# Fitting a nanobody to an acidic face of a DUF2442 protein

A tyrosine sat on a loop just after a pair of glycines, offering a broad aromatic ring on a surface rich in aspartate and glutamate. It belonged to the target, a bacterial DUF2442 domain-containing protein, and the binder facing it was a nanobody of 116 residues.

Target sequence: MKFHKVKDVSALSNLRLNIQFTNGTTKIYDVAPLMQRFSVFKILGDEALFRDVKVEQGGYGIVWNDDLDLSCDEL

Starting nanobody: EVQLQASGGGLVQAGGSLRLSCAASRSISTMNKVGWYRQAPGKQRELVASIVRSGELYYPDSVKGRFAISRDNAENTVYLQMNSLKPEDTAVYYCNTSVSFQGRFWGQGTQVTVSS

Here is the predicted structure of the unmutated complex.
């Protein structure tokens, strides 16, 4: 298994993220399906929380708060 | 949900060593990341070590070379070996895990006190 560290993340419209990886690639990640499948993500319907996404220390994922993240495995 | 139990804290003199343990209620081999954090009074919680599923490790410069994270999948336990301890390492130490599509789970803290 190969994991690419996250270099940068930014929130886009319609519950999407622009994710830049340290290997130079980027990905548009759609969070809406996660909210449909997993209840822990439903709080991201709050736009202020959704837009407050940050790269986790070390670059192994992105984080919204102490309780909610996505790791590189999930991206 | 995942329950985490951090233990192994205590009082130690500067230059000494401690080994912290973080026991998980579920298999750690499926966890995306396990991390150790610390929080000193009046300071923000900071990451001091993490291990991801692939086995890749992360340490901030403040502890690199002195701390070592490891895992024992058979025991569902992640360890933090802390060597060459300094008074500045005094804090409550916490472990956490990121589990696929379930968010993050935190253990209770264990106090580490390093006297000069």
């Amino acid at each position: 298994m190969k994991f690419h560290k996250v270099k940068d993340v930014s929130a886009l419209s319609n519950l999407r993220l622009n994710i830049q990886f340290t290997n130079g690639t980027t990905k548009i990640y759609d969070v809406a399906p996660l909210m449909q499948r997993f209840s822990v993500f439903k709080i991201l319907g709050d736009e202020a929380l959704f837009r407050d996404v940050k790269v986790e220390q070390g670059g192994y994922g992105i984080v919204w708060n102490d309780d909610l993240d996505l790791s590189c495995d999930e991206l | 949900e995942v329950q985490l139990q951090a233990s192994g804290g205590g009082l130690v003199q500067a230059g000494g060593s401690l080994r912290l343990s973080c026991a998980a209620s579920r298999s750690i081999s499926t966890m995306n990341k396990v991390g150790w954090y610390r929080q000193a009074p009046g300071k923000q919680r900071e990451l001091v070590a993490s291990i991801v599923r692939s086995g890749e490790l992360y340490y901030p410069d403040s502890v690199k070379g002195r701390f070592a994270i490891s895992r024992d999948n058979a025991e569902n336990t992640v360890y933090l070996q802390m060597n060459s301890l300094k008074p500045e390492d005094t804090a409550v130490y916490y472990c956490n895990t990121s589990v696929s599509f379930q968010g993050r789970f935190w253990g209770q803290g264990t106090q580490v006190t390093v006297s000069s």

Every structure and verdict here came from prediction, and no affinity was measured. A script chose the mutations and applied them to the baseline, meaning the best design so far. Numbering ran sequentially along each chain, without an antibody scheme.

At the start, the nanobody used all three of its binding loops. CDR1 paired Lys33 with target Glu56, CDR2 lay against that tyrosine, target Tyr60, and CDR3 reached from target Asp67 and Asp69 to a hydrophobic patch around target Phe38. The nanobody also had a Glu56 of its own.

## CDR3 and the acidic strand

The first candidate put glutamate in place of Gln102 in CDR3 and was predicted to bind more tightly. Both side chains only grazed target Val40, so the local contacts did not explain the gain. Elsewhere, the backbone of binder Leu47 gained a hydrogen bond to target Gln57, binder Arg104 reached target Val63 and Asn65, and binder Phe101 left target Leu70. Glu102 was carried forward.

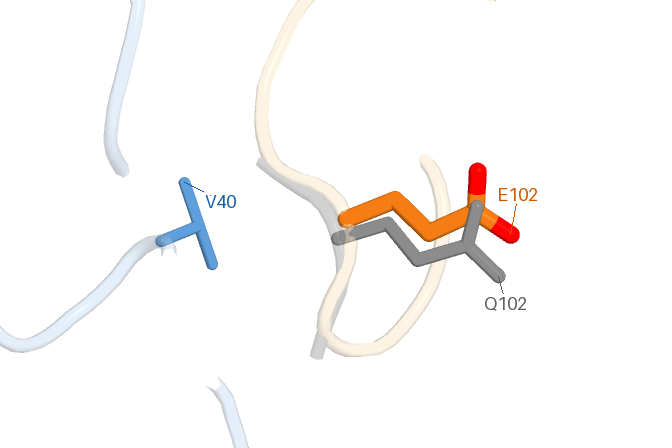
Glutamate in place of Gln102 near target Val40, with the old side chain gray, the new one orange and the target's residues blue. In every panel, a dashed line is a polar contact in that particular model; some don't hold up in repeat predictions, and the text doesn't count them.

Aspartate in place of Ser100, tyrosine in place of Gly103 and tryptophan in place of Arg104, all in CDR3, made predicted binding far weaker. The nanobody could no longer be placed reliably on the target. The serine and glycine had made little contact, whereas the arginine had formed a salt bridge with target Glu56. Crowding by the new rings, or an acid near target Glu74, may have been responsible.

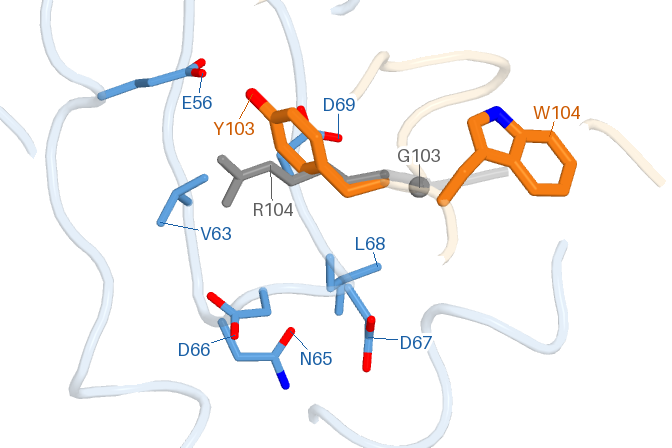
Tryptophan in place of Arg104 and tyrosine in place of Gly103, laid onto the earlier pose near target Glu56, Asp67 and Asp69.

Another candidate combined aspartate in place of binder Glu56 and isoleucine in place of Leu57, both in CDR2, with valine in place of Arg104. It was predicted to bind more tightly and became the baseline. Binder Asp56 kept the packing and hydrogen bond with target Tyr60 and added a salt bridge to target Lys5, while the backbone of binder Ile57 bonded to Tyr60 too.

Valine gave up the arginine's salt bridge but preserved its backbone hydrogen bond to target Asp67. A positive charge at position 104 therefore seemed dispensable in this setting, although no single mutation could take the credit.

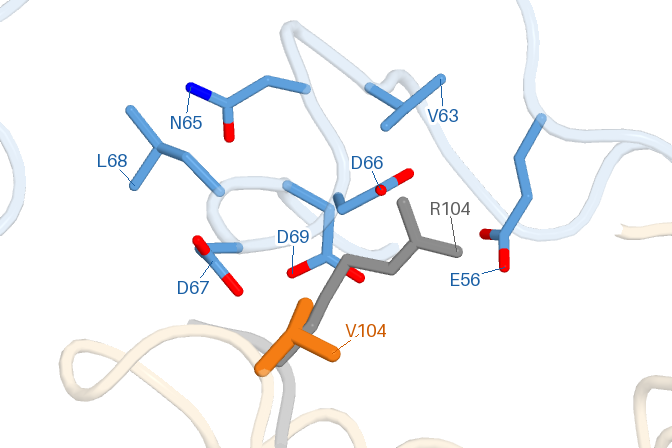
Valine in place of Arg104, with target Glu56, Asp66, Asp67 and Asp69.

## Between the tyrosine loop and the strand

With tyrosine in place of Ser50 in CDR2, the nanobody was predicted to bind more tightly. Serine had scarcely reached target Tyr60. The new ring rested against target Glu56, Gln57 and Tyr60, and the side chain hydrogen-bonded to the backbone of Gln57. Binder Lys33 also gained a salt bridge to target Asp69. Filling this space apparently outweighed some losses, including the recent bridge to target Lys5, and Tyr50 joined the baseline.

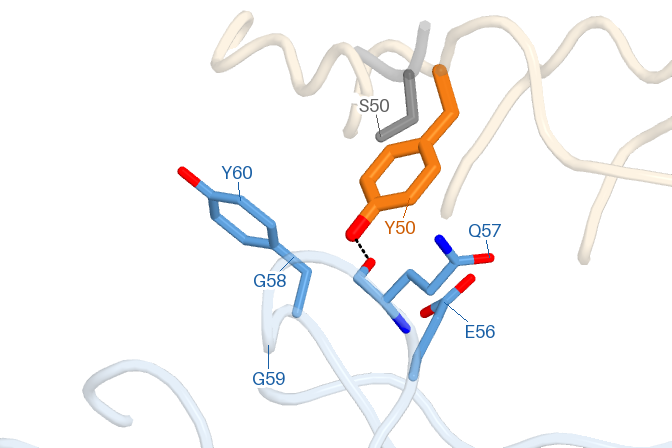
Tyrosine in place of Ser50 beside the target loop from Glu56 to Tyr60.

Leucine in place of Ser98 in CDR3 gave a candidate predicted to bind far more weakly. Serine had hydrogen-bonded to target Asp69, and leucine replaced that bond with packing along target Asp69, Leu70 and Ser71. Covering a carboxylate with hydrocarbon deprives it of water without supplying a polar partner, which may have added to the cost of fitting a larger side chain.

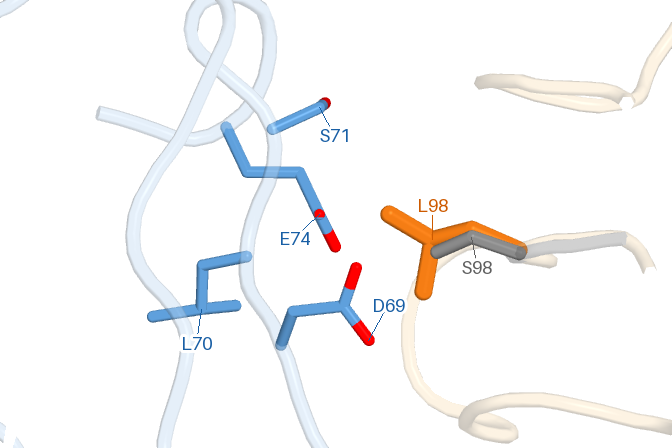
Leucine in place of Ser98, with target Asp69, Leu70, Ser71 and Glu74.

Next came phenylalanine in place of Tyr58 in CDR2 and leucine in place of Gly103 in CDR3. Predicted binding was much weaker, and no dependable complex emerged. The tyrosine had leaned on target Gln57 and Gly58, while the glycine had skimmed target Val40 and Asp67. Glycine permits backbone shapes that other residues resist, so CDR3 may have needed it, but the missing tyrosine hydroxyl could not be ruled out.

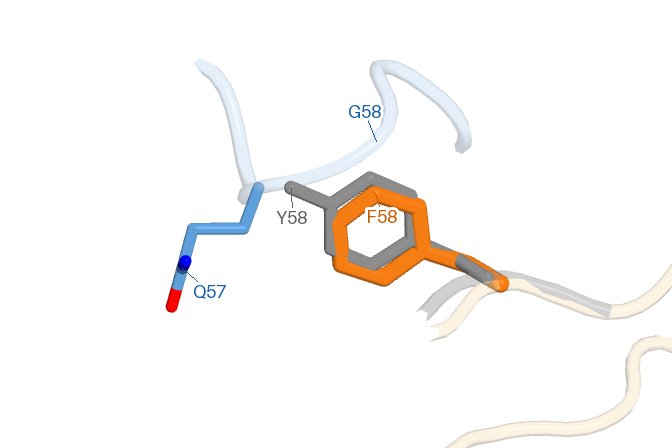
Phenylalanine in place of Tyr58 beside target Gln57 and Gly58.

## The hydrophobic patch and its rim

A candidate with leucine in place of Phe101 and aspartate in place of Val104, both in CDR3, was predicted to bind far more weakly. Its position on the target was uncertain. In the baseline, the phenylalanine had nestled against target Leu34 and Phe38, and the valine against target Asp67. Setting an acid beside that aspartate was a plausible problem, as was losing the ring.

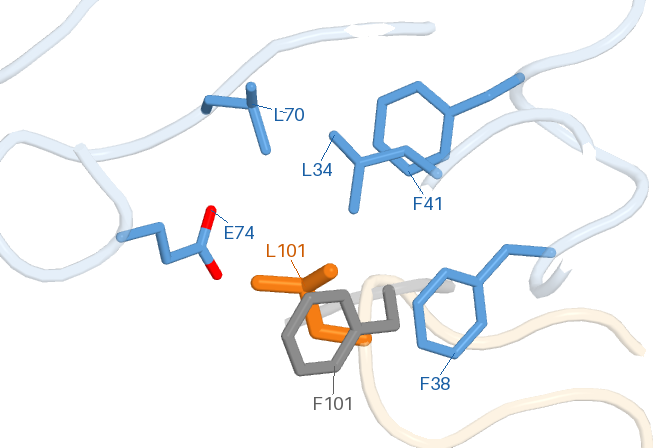
Leucine in place of Phe101, with target Leu34, Phe38, Phe41, Leu70 and Glu74.

Glutamate in place of Asn32 in CDR1, together with histidine in place of Phe101, led to tighter predicted binding. Histidine, a smaller and more polar ring, stayed against target Phe38 but let go of target Leu34. The glutamate hydrogen-bonded to target Ser71, and target Glu74, previously bonded to the asparagine, now bonded to binder Ser100.

The new acid also lay close to target Asp73 and Glu74, which would normally be unfavorable. The rearranged hydrogen bonds may have compensated, though neither mutation was tested alone. Both entered the baseline.

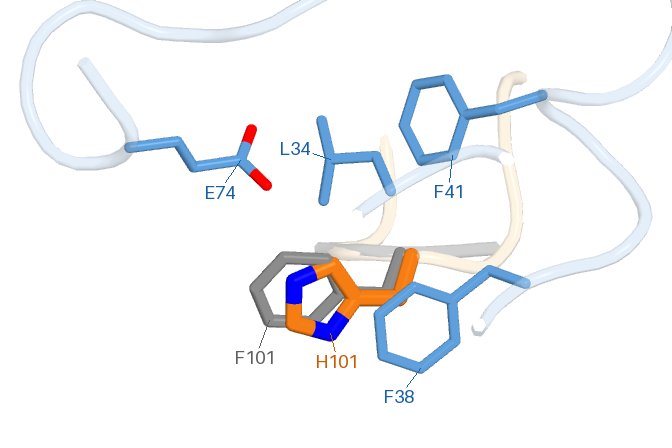
Histidine in place of Phe101, with target Leu34, Phe38, Phe41 and Glu74.

## Around target Glu56 and Asp69

The candidate carrying aspartate in place of Tyr50 was predicted to bind much more weakly. The ring's packing on target Glu56 and Tyr60 disappeared, along with the bond to the target Gln57 backbone. What remained was a short acid near target Glu56, where repulsion was likely. Binder Asp56 also lost its hydrogen bond to target Tyr60.

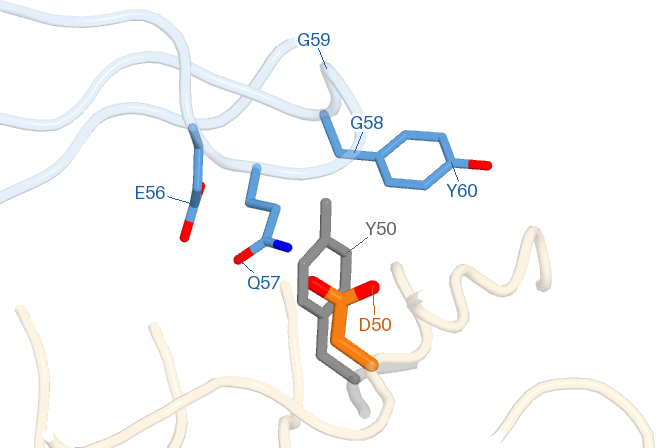
Aspartate in place of Tyr50 beside target residues Glu56 through Tyr60.

Predicted binding also became far weaker with aspartate in place of Lys33 in CDR1, and no convincing arrangement of the two proteins was found. The lysine had formed salt bridges with target Glu56 and Asp69. Because this mutation came alone, it pointed directly to position 33, where a long, positive side chain probably helped offset the charge of the target's neighboring acids.

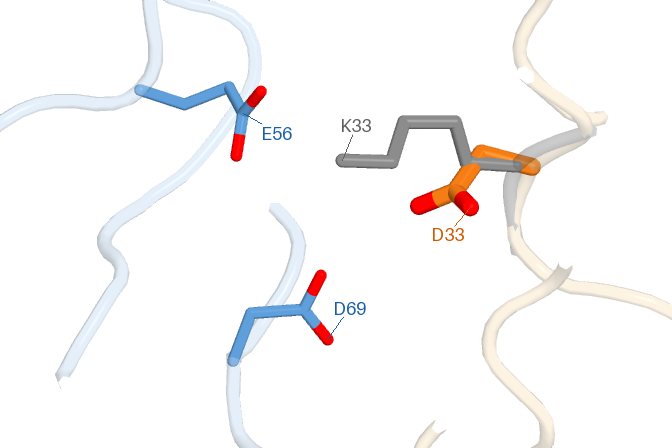
Aspartate in place of Lys33, laid onto the earlier pose with target Glu56 and Asp69.

Serine in place of Glu32, asparagine in place of Lys33 and tyrosine in place of Ser98 produced a nanobody predicted to bind far more weakly. It had no trustworthy docked structure. The mutations removed the side chains that had bonded to target Ser71, Glu56 and Asp69. Losing the lysine's charge and enlarging position 98 both echoed earlier setbacks, but their effects could not be separated here.

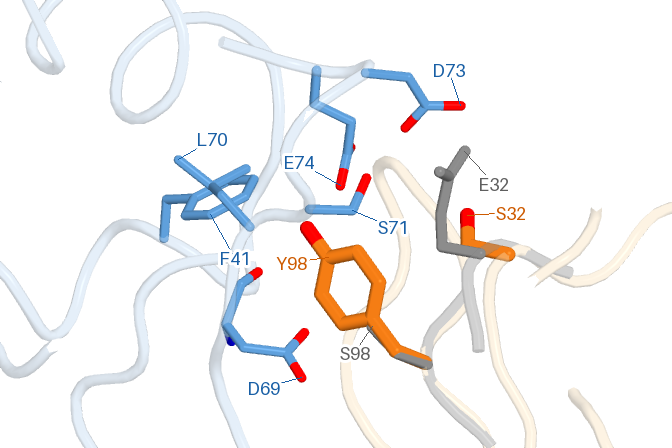
Serine in place of Glu32 and tyrosine in place of Ser98, laid onto the earlier pose near target Asp69, Ser71, Asp73 and Glu74.

## The edge of CDR2 and its surroundings

The next candidate had tyrosine in place of Asp56 and aspartate in place of Tyr58 in CDR2, plus lysine in place of Glu102 in CDR3. It was predicted to bind far more weakly, with its placement unresolved. The old CDR2 side chains had touched target Tyr60, Gln57 and Gly58, so the fit to that loop may have suffered. Reversing the charge at position 102, where glutamate had helped, was another possible cause.

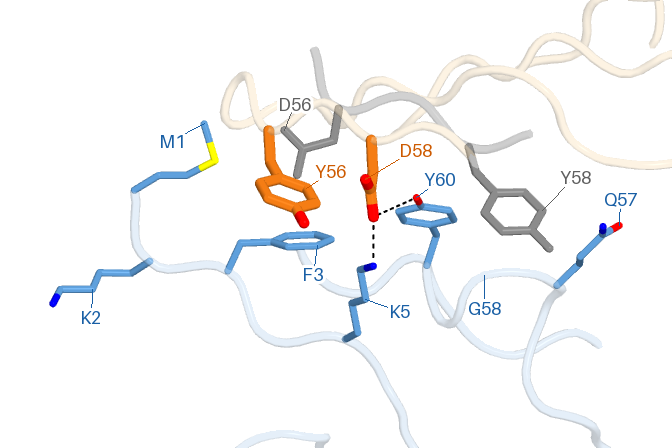
Tyrosine in place of Asp56 and aspartate in place of Tyr58, with target Lys5, Gln57, Gly58 and Tyr60.

Glutamate in place of Asp56 restored the binder's original residue and left predicted binding about the same. The longer acid still rested on target Tyr60 but made no hydrogen bond to it, which suggested that this bond mattered little. The baseline kept aspartate.

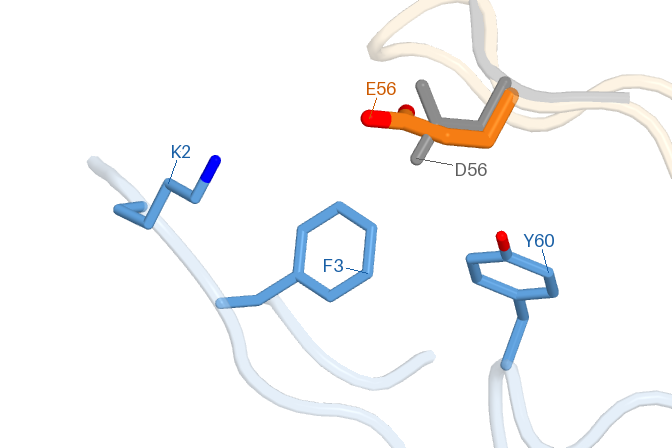
Glutamate in place of Asp56, with target Lys2, Phe3 and Tyr60.

Tryptophan in place of Lys33, asparagine in place of Asp56 and leucine in place of Ser98 changed all three loops at once. Much weaker binding was predicted, and the model of the complex was too uncertain to read. Target Glu56 and Asp69 were deprived of their lysine partner, and the leucine had already been costly alone, so little could be learned about the asparagine.

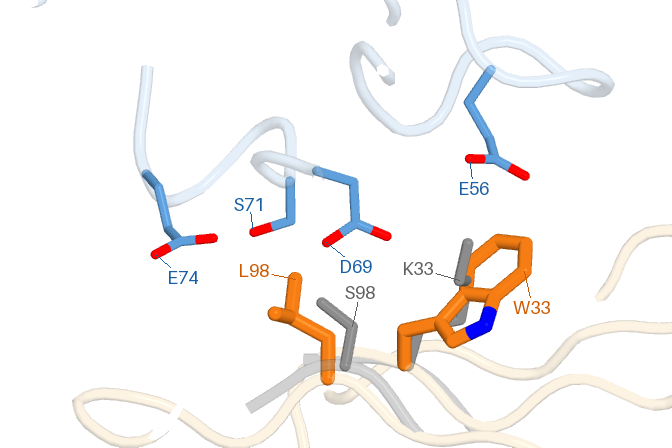
Tryptophan in place of Lys33 and leucine in place of Ser98, laid onto the earlier pose with target Glu56, Asp69, Ser71 and Glu74.

With leucine in place of Ser54 in CDR2, the candidate was predicted to bind about as tightly as the baseline. Serine had just brushed target Phe3, whereas leucine settled against target Lys2 and Phe3, and binder Arg53 gained a salt bridge to target Asp73. The added contacts brought no clear benefit, perhaps because they lay at the margin of the site. Ser54 stayed.

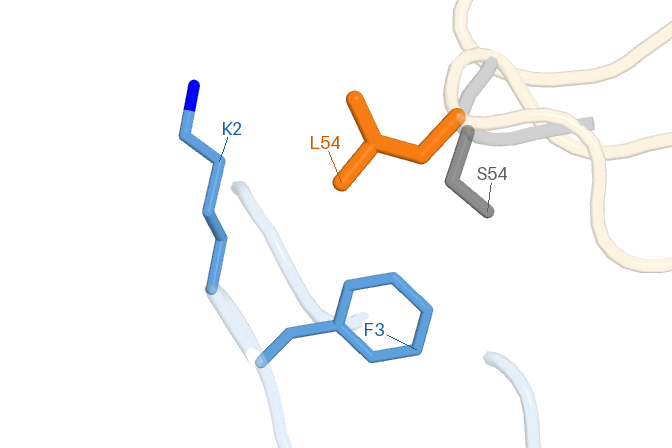
Leucine in place of Ser54 beside target Lys2 and Phe3.

## Side chains facing target Tyr60 and Asp69

Arginine in place of Tyr50 and threonine in place of Asp56 were together predicted to weaken binding greatly. Arginine formed a salt bridge with target Glu56 and kept the bond to the target Gln57 backbone, but it did not pack against target Tyr60. Threonine touched Tyr60 without hydrogen-bonding to it. Since that bond had seemed expendable, the lost ring contact was the likelier cause, though the pair left this unproven.

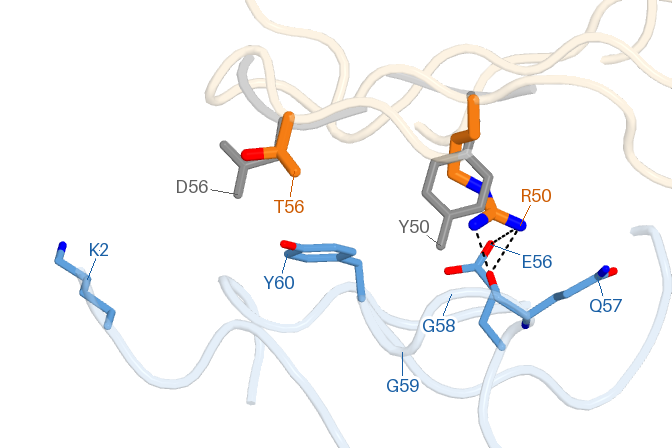
Arginine in place of Tyr50 and threonine in place of Asp56, with target Glu56, Gln57 and Tyr60.

Arginine in place of Ser98 likewise gave a candidate predicted to bind far more weakly. The charges looked well matched, as arginine made salt bridges to target Glu56 and Asp69 where serine had offered a hydrogen bond to Asp69. However, binder Val104 lost its backbone bond to target Asp67, and binder Glu32 came away from target Glu74. Taken with the leucine result, this suggested that position 98 had little room for a large side chain of either kind.

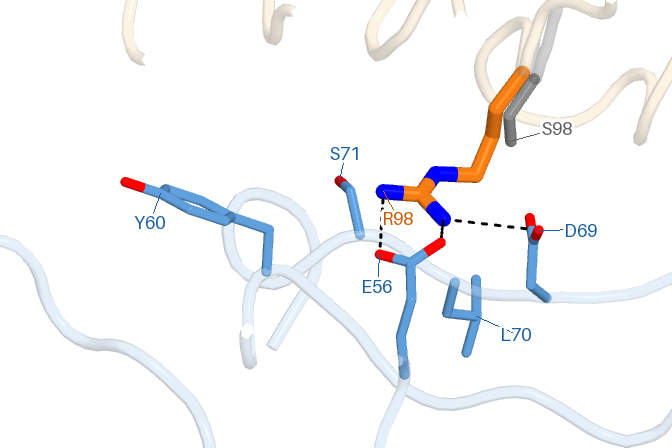
Arginine in place of Ser98, with target Glu56, Tyr60, Asp69 and Ser71.

Serine in place of Tyr50 and glutamine in place of Glu102 returned two positions to their starting residues, and predicted binding was far weaker. The serine again hardly reached target Tyr60, and binder Lys33 lost its salt bridge to target Asp69. Position 102 remained in only glancing contact with target Val40. The result agreed with the earlier gains from making each forward mutation separately.

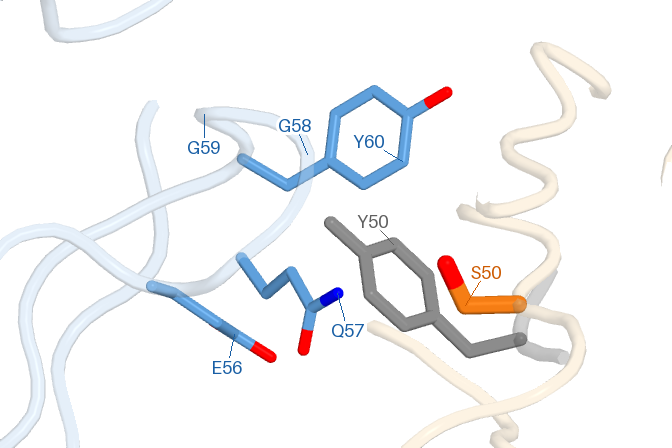
Serine in place of Tyr50 beside the target loop from Glu56 to Tyr60.

A candidate with tryptophan in place of Tyr50 was predicted to bind much more weakly. The larger ring still lay against target Glu56 and Tyr60, but the hydrogen bond to the target Gln57 backbone was gone. Aromatic packing alone seemed insufficient. Of the residues tried here, only tyrosine both covered target Tyr60 and reached that backbone with a hydrogen bond.

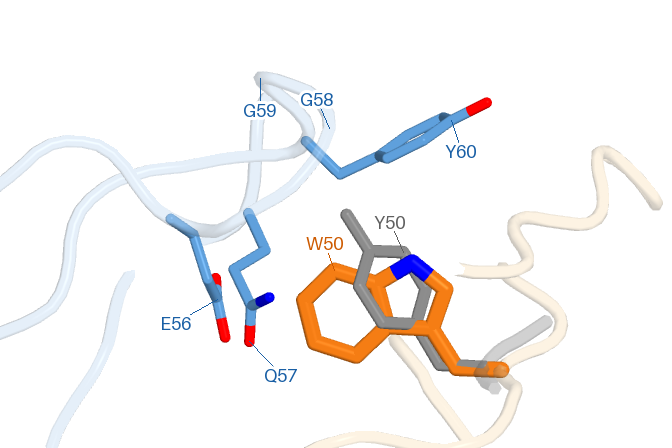
Tryptophan in place of Tyr50, with target residues Glu56 through Tyr60.

## The whole interface

The best design was the baseline established by glutamate in place of Asn32 and histidine in place of Phe101. It also carried Tyr50, Asp56, Ile57, Glu102 and Val104 from earlier candidates. Its interface was modelled with confidence, and it was predicted to bind far more tightly than the starting nanobody.

Final nanobody: EVQLQASGGGLVQAGGSLRLSCAASRSISTMEKVGWYRQAPGKQRELVAYIVRSGDIYYPDSVKGRFAISRDNAENTVYLQMNSLKPEDTAVYYCNTSVSHEGVFWGQGTQVTVSS

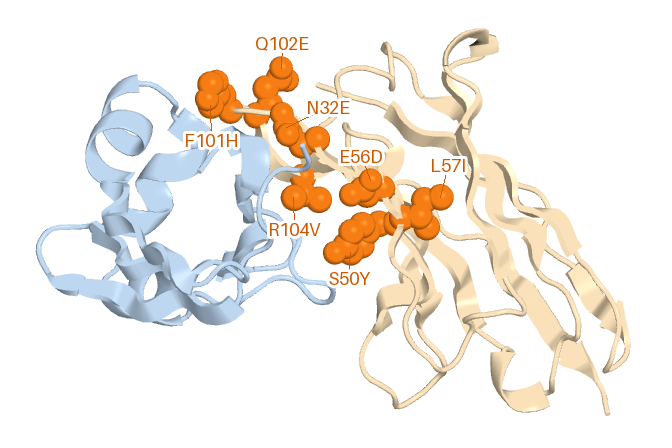
The whole final complex, with the target pale blue, the binder pale orange and the side chains that differ from the start as orange spheres.

The predictions most clearly favored three binder residues. Lysine at 33 supplied a positive charge to target Glu56 and Asp69. Tyrosine at 50 combined a ring against target Tyr60 with a hydrogen bond to the target Gln57 backbone. Serine at 98 gave target Asp69 a small, polar partner. Single mutations at each of these positions sharply weakened predicted binding.

The evidence for the surrounding positions was softer, because most were changed in groups. The favored binder had a ring at 101 against target Phe38, tyrosine at 58 against target Gln57 and Gly58, a hydrogen-bonding residue at 32 by target Ser71, and glycine at 103. Valine at 104 sufficed to keep the backbone bond to target Asp67, while framework residues Arg45 and Trp106 engaged target Asp66. Among the changes tested singly, either acid served at 56, serine and leucine were about equal at 54, and glutamate helped at 102 for reasons the contacts left unclear.

The predictions argued against an acid at binder position 33 or 50, against bulk at 98, and against replacements for Tyr50 that kept only part of its role. Acidic as this surface was, the candidates that added arginine and formed new salt bridges were still predicted to bind far more weakly. Complementary charge appeared to be favored only where the side chain's size and shape also suited the site.